# Reshaping a nanobody against DsrE

The nanobody in this post covers a mostly helical patch of the sulfur reduction protein DsrE. Two alanine-rich stretches of helix offer small nonpolar side chains to rest against, a neighbouring loop adds a proline, and several acidic residues supply charge.

The target sequence: MAKKLFILCTHGPEDGERAIIPFVMATAAQASDVEVVMGFQAEGVKLADKGNLAKVSAPNFPAFADLVAAYIEGGGKMLVCGPCVKTYGIDPAKDFHEGAVVVGAATFVEEAVNANSSLVY

The starting nanobody: QVQLVESGGGLVQAGGSLRLSCAASGITSKNYLAAWYRQDPGKQRALVARIGRNGHTNYDDSVKGRFTISRDNAKNTVHLQMNSLKPEDTAVYYCNALDLLRAEKYWGQGTQVTVSS

The two are predicted to dock like this:
């Protein structure tokens, strides 16, 4: 059985390293045949917004847009906090990356409990 | 050591076709996101097409319907089929790989494409 990793992101463009590193970990996991689910809460929901791709950066890391593209192509799931989306004025129908979906707290808990391991950023 | 070697560039008349090839070594085909970029004199490299490990593609609007990116994971090669070439397609074309395990980009040396009127 393939192993599963749950990654929760709570930072967005305000902290480029904390925004990018979870995607580095996610894509490395996918390349290692580990299934990944990413969750986004608090300012981290901004990472699910296509309009923020150019705003996220950190020195010595690949471009954020490239890492997001690799994660989606690898079949990665993006689960996004509903209330947080409203807080930051993100429109899921217009602004989300392909395959990103709004979910409730029960879904985050279920994914974290059923994963082999969880990482929080 | 990761190496990317491009081939297939050259001189062609407008309306013609070329097929660019990129042979990758030192990296396993499941471990990189592949792309073709172009560079005009004095400008930065611009994305032409991207292809993921599972074949999902993305194209710059200027080449949609004319260019097709593909990859052969068994041979560890990436291709760009360039049809209906125009003089404005003249540029140096570079193969690119984003190594997902190292989080690093690698580049080929480039291949010249020249499209004459």
């Amino acid at each position: 059985m393939a192993k599963k990793l749950f990654i929760l992101c709570t930072h967005g463009p305000e902290d480029g390293e904390r925004a990018i590193i979870p995607f580095v970990m996610a894509t490395a996991a996918q390349a290692s045949d580990v299934e990944v689910v990413m969750g986004f809460q608090a300012e981290g929901v901004k990472l699910a917004d296509k309009g923020n791709l150019a705003k996220v950066s950190a020195p010595n890391f690949p471009a954020f847009a490239d890492l997001v593209a690799a994660y989606i192509e690898g079949g990665g799931k993006m689960l996004v906090c509903g209330p947080c989306v409203k807080t930051y004025g993100i429109d899921p129908a217009k602004d989300f990356h392909e395959g990103a979906v709004v979910v409730g707290a029960a879904t985050f808990v279920e994914e974290a409990v059923n994963a082999n391991s969880s990482l929080v950023y | 050591q990761v190496q990317l070697v491009e081939s297939g560039g050259g001189l062609v008349q407008a309306g013609g076709s070329l097929r660019l090839s990129c042979a990758a070594s030192g990296i396993t085909s499941k471990n990189y996101l592949a792309a073709w970029y172009r560079q005009d004199p004095g400008k930065q490299r611009a994305l032409v097409a991207r292809i993921g490990r599972n074949g999902h593609t993305n194209y710059d609007d200027s080449v949609k319907g004319r260019f097709t990116i593909s990859r052969d994971n068994a041979k560890n090669t990436v291709h760009l089929q360039m049809n209906s070439l125009k003089p404005e397609d003249t540029a140096v074309y570079y193969c690119n790989a984003l190594d997902l395990l190292r989080a690093e980009k690698y580049w080929g040396q480039g291949t010249q494409v020249t499209v004459s009127s």

Residues are numbered sequentially along each chain, without an antibody numbering scheme. All structures and changes in binding here are computed predictions, and none has been checked by experiment.

At the start, the binder's CDR1 loop pairs K30 with target D33 and sets L33 against target A70. In CDR2, R50 forms a salt bridge with target D66, while residues 53 to 56 gather around target E73. CDR3 spreads nonpolar side chains over target V24, T27, A28, A31 and P62, and its K105 pairs with D66. Each variant is built on the current lead, the best design so far.

1. What does N54K do in CDR2, where the asparagine lies against target E73 and hydrogen-bonds with it? The modelled interface improves, and this variant becomes the current lead. Lysine gives up the bond to the E73 backbone but keeps the packing and its own backbone bond, and binder H56 gains a backbone bond to E73. A positive charge near the glutamate may help, as may a better-seated loop.

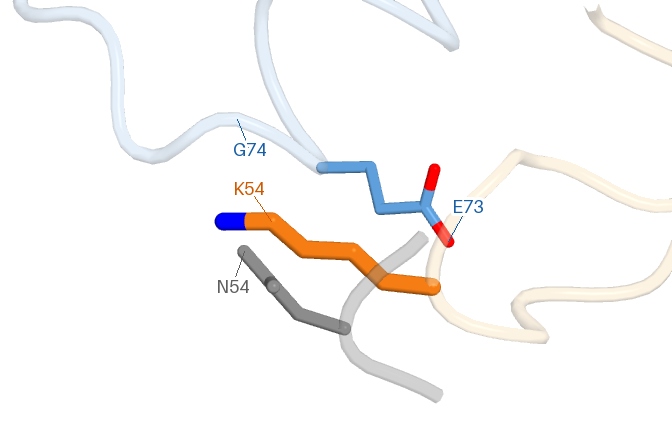
N54K beside target E73 and G74, with the old side chain gray, the new one orange and target residues blue. These views use one predicted model apiece and draw its polar contacts as dashes; the text counts only contacts that most of the models share.

2. How do R53L and L101Y fare together, when binder R53 bonds to target E73 through its backbone and L101 rests on target A28 and A31? The pair ranks far worse and is dropped. The nanobody can no longer be placed reliably, so there are no new contacts to read. Leucine removes arginine's polar reach and tyrosine may crowd the alanines, but either could be responsible.

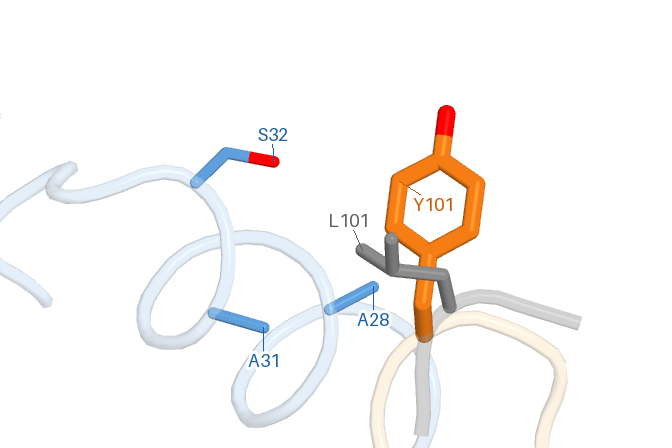
L101Y with target A28, A31 and S32.

3. Binder H56 leans on target E73 and bonds to it through the backbone, so what follows from H56I? Predicted binding is essentially unchanged, and the current lead stays. Isoleucine makes both of the same contacts, which suggests that the histidine ring is dispensable here.

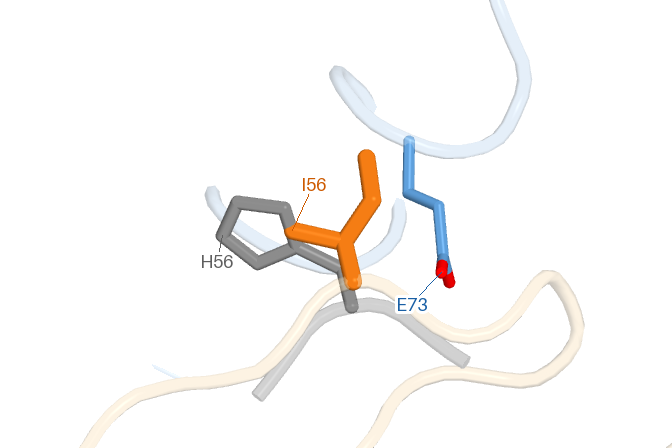
H56I next to target E73.

4. What happens when G55H, at a CDR2 glycine whose backbone bonds to target E73, joins L98K, at a CDR3 leucine lying on target P62? By the model, this variant is far less likely to bind, and it is set aside. No dependable pose emerges. The turn may need glycine's flexibility, or a charge may be unwelcome against the proline ring.

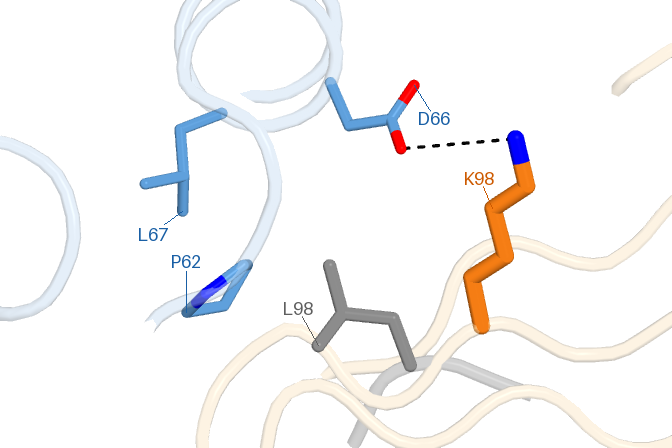
L98K with target P62, D66 and L67.

5. Binder G52 only grazes target E73, while K54 packs and hydrogen-bonds there; what do G52R and K54Y make of this? The variant is predicted to bind worse and is not kept. The nanobody adopts a different pose, with R52 against target D33 and Y54 against target S32 and D33, bonding to the latter through its backbone. Two bulky newcomers may not fit the original arrangement around E73.

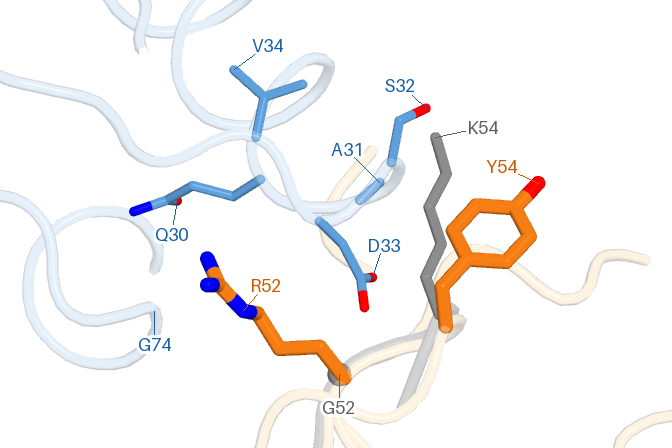
K54Y and G52R with target Q30, A31, S32, D33, V34 and G74, the old binder laid onto the new pose.

6. In the current lead, L100 of CDR3 sits on target A70, so how does L100W compare? It ranks far worse, and leucine stays. The model finds no trustworthy placement for the complex. Because this is a single replacement, the loss belongs to tryptophan, whose rigid double ring is probably too large for the space against the helices.

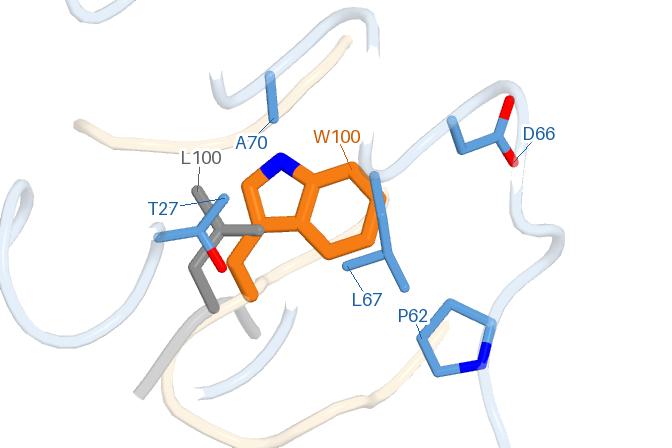
L100W among target T27, P62, D66, L67 and A70.

7. What comes of H56A, at the histidine that packs and bonds with target E73, together with D99N, at a CDR3 residue with no lasting target contact? Predicted binding is improved, and both replacements enter the current lead. A56 keeps both E73 contacts, N99 still has no regular partner, and binder L33 gains packing with target A70. A small side chain evidently suffices at 56, and removing a negative charge may suit this acidic patch, though neither replacement can be credited alone.

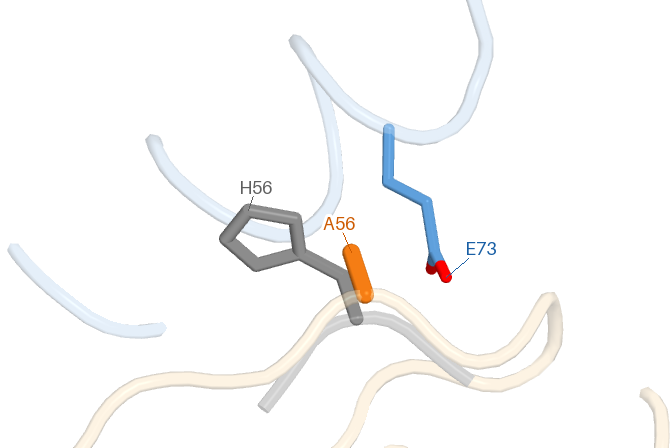
H56A beside target E73.

8. How does CDR1 respond to K30R and L33M, given that K30 now only brushes target A31 and D33, and L33 lies on target D66 and A70? The ranking hardly moves, so the current lead stands. R30 just reaches A31, and M33 keeps the leucine's partners while adding target A69. Both replacements preserve the general chemistry, which may be why the extra contact counts for little.

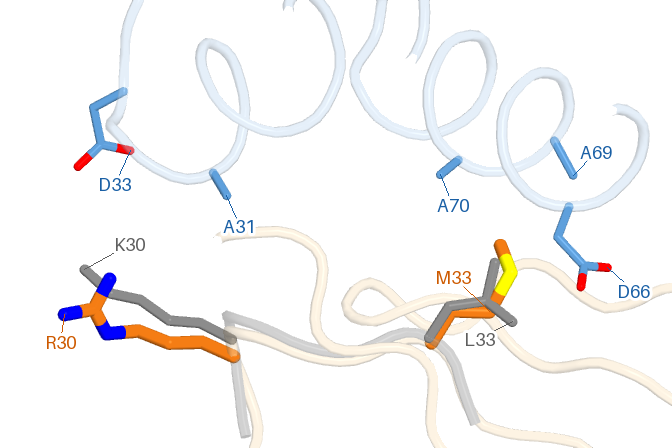
L33M and K30R with target A31, D33, D66, A69 and A70.

9. What about K30W and G52K, where the binder's lysine skims target A31 and D33 and its glycine skims target E73? The modelled interface deteriorates sharply, and both are discarded. The pose shifts, leaving W30 without a stable partner and K52 barely reaching target G74. Binder R50 and R53 gain salt bridges to target E73 and D33 respectively, but binder L33 loses its packing on target D66 and A70, as does R50 on D66. The new charge pairs apparently cannot make up for the displacement.

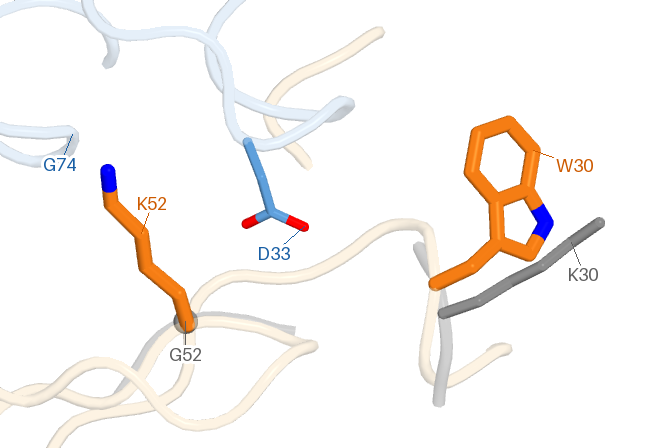
G52K and K30W with target D33 and G74, the old binder laid onto the new pose.

10. Binder N31 makes only glancing contact with target A31; what does N31H change? This variant ranks better and becomes the current lead. Histidine touches A31 just as lightly, and binder R50 loses its packing against target D66, so the contacts do not explain the gain.

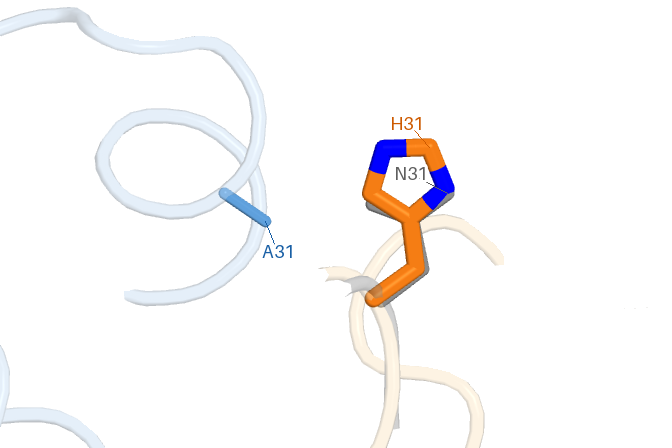
N31H near target A31.

11. What is the effect of R53K with L101V, when binder R53 bonds to the backbone of target Q30 and to E73, and L101 covers target A28 and A31? Predicted binding is greatly reduced, and neither is retained. K53 keeps its backbone bond to E73 but loses Q30, and V101 scarcely reaches the alanines. Binder H31 gains a bond to the target A31 backbone, and binder Y37 and R50 gain contacts with target D66. Despite these additions, shorter reach at one or both edited positions is a plausible cause.

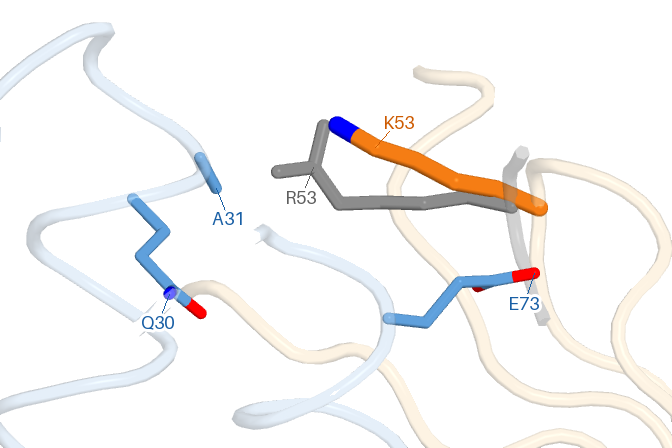
R53K with target Q30, A31 and E73.

12. Binder A34 in CDR1 has no persistent contact with the target, so where does A34G land? It ranks far worse, and alanine remains. Glycine has no target partner either, but other contacts rearrange. Binder K30 and Y32 pick up target A31 and A70 respectively, while L33 leaves target D66, and R53 and G55 lose their bonds to target Q30 and E73. The alanine's methyl group probably supports the nanobody's own structure and so helps position its loops.

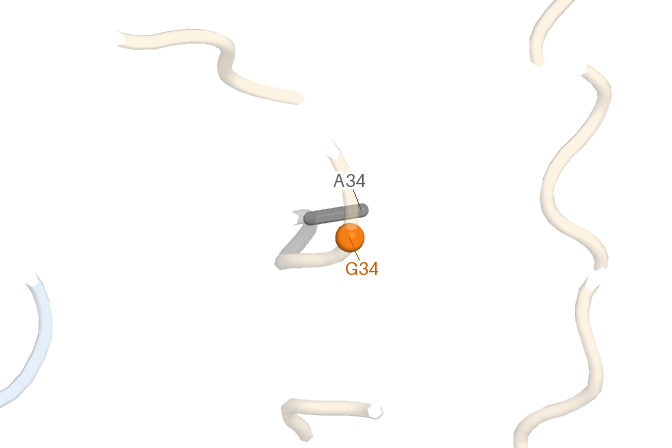
A34G, with the old binder laid onto the new pose and no target residue near enough to draw.

13. What do K30V and L33K bring, with binder K30 at the fringe of target A31 and D33 and L33 pressed against target D66? The model makes binding far less likely, and the current lead is unchanged. No reliable pose is found. Lysine near an aspartate might look attractive, but position 33 may need a nonpolar side chain such as leucine or methionine. The valine could also contribute to the loss.

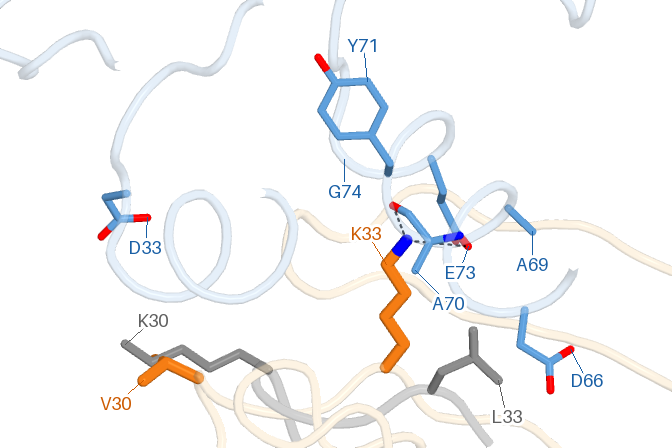
L33K and K30V with target D33, D66, A69, A70, Y71, E73 and G74.

14. How does CDR3 take L100I and L101Y, where L100 contacts target A70 and L101 contacts target A28 and A31? The variant is predicted to bind far worse, so both leucines stay. I100 now meets target T27 and A31, and Y101 holds only A31. Binder L98 gains target D66, but R53 loses its bond to target Q30 and A103 comes away from target V24. Altered branching and a larger ring may disturb the fit, although their shares cannot be separated.

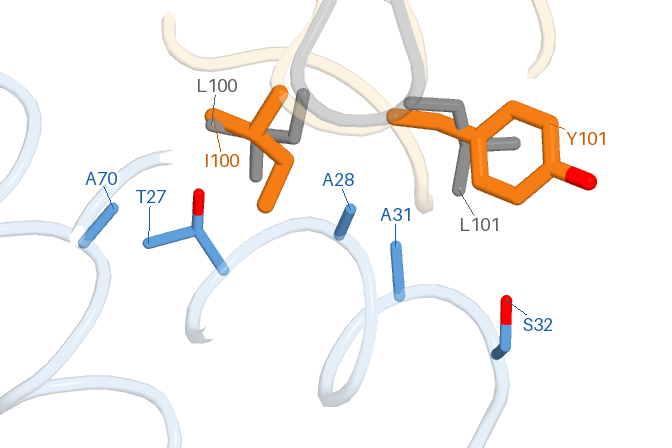
L100I and L101Y with target T27, A28, A31, S32 and A70.

15. What results from T28S, at a CDR1 threonine without a regular target partner, plus K105Y, at a CDR3 lysine that now only grazes target A63? The modelled interface improves, and both pass into the current lead. S28 remains uninvolved, whereas Y105 lies against target P62 and hydrogen-bonds to target D66 and the A63 backbone. A ring suits the proline and a hydroxyl suits its polar neighbours, making tyrosine the likelier contributor, though it is not tested alone.

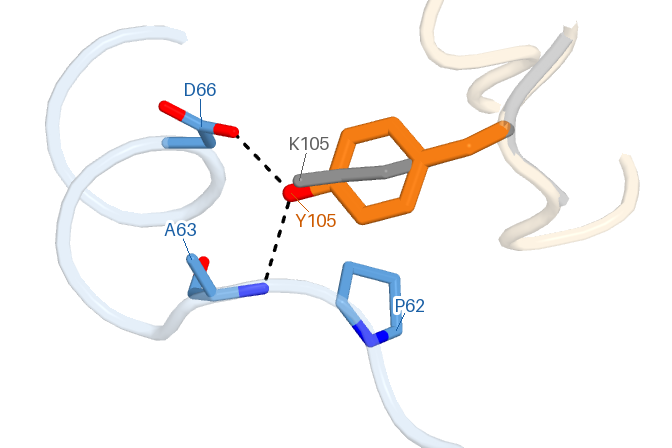
K105Y with target P62, A63 and D66.

16. Binder N58 in CDR2 makes no consistent target contact; what does N58E do? Predicted binding stays about level, and the replacement is not carried forward. Glutamate finds no partner either, so its charge probably sits too far from the acidic patch to matter.

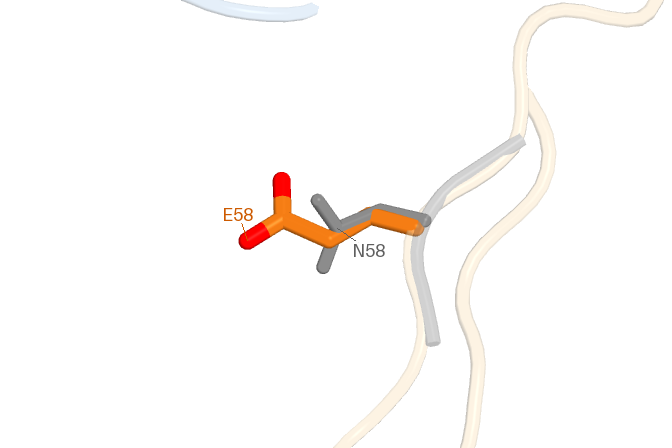
N58E, with no target residue close enough to draw.

17. What happens with H31N and Y105K, when binder H31 now rests on target A31 and Y105 engages target P62, A63 and D66? Restoring these two starting residues ranks far worse, and the current lead holds. N31 only brushes A31, while K105 barely reaches P62 and makes neither hydrogen bond. The lost contacts are a likely cause, in keeping with the earlier gains, but the cost cannot be divided between the two positions.

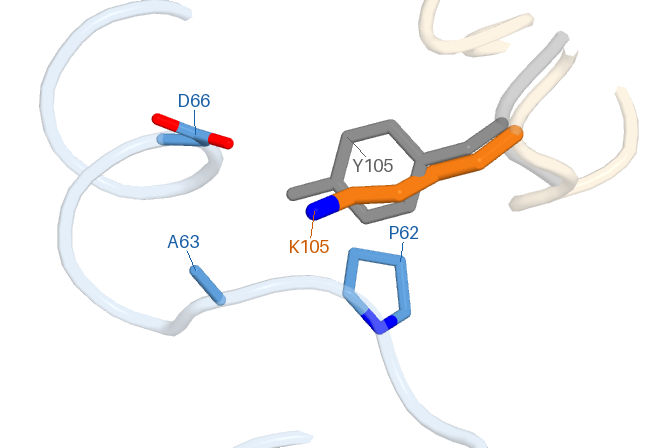
Y105K with target P62, A63 and D66.

The best design overall is variant 15, which carries T28S, N31H, N54K, H56A, D99N and K105Y. It ranks far better than the starting nanobody, and its interface is predicted with confidence.

The final sequence: QVQLVESGGGLVQAGGSLRLSCAASGISSKHYLAAWYRQDPGKQRALVARIGRKGATNYDDSVKGRFTISRDNAKNTVHLQMNSLKPEDTAVYYCNALNLLRAEYYWGQGTQVTVSS

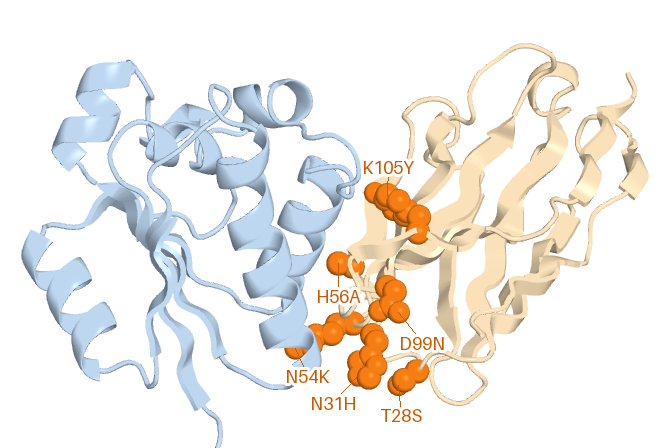
The whole final complex, with the target pale blue, the binder pale orange and side chains that differ from the start as orange spheres.

Against this target, the predictions favor a CDR2 whose backbone, from residue 53 to 56, hydrogen-bonds to target E73. The preferred loop has arginine at 53 to reach the target Q30 backbone, lysine at 54 and glycine at 55, while alanine is enough at 56. Around target D66, they favor a salt bridge from binder R50, nonpolar packing from position 33, and a tyrosine at 105 that also engages target P62 and A63. Histidine is preferred at binder position 31, beside target A31.

For the nonpolar surface, the predictions favor modest aliphatic side chains in CDR3: L98 on target P62, L100 on A70, L101 on A28 and A31, and A103 on V24 and P62. The clearest things to avoid in the binder are tryptophan at 100 and glycine at 34. Less certainly, because they appear only in paired replacements, the predictions also disfavor lysine at 33 or 98, long side chains at 52, substitutes for R53, and tyrosine or valine at 101.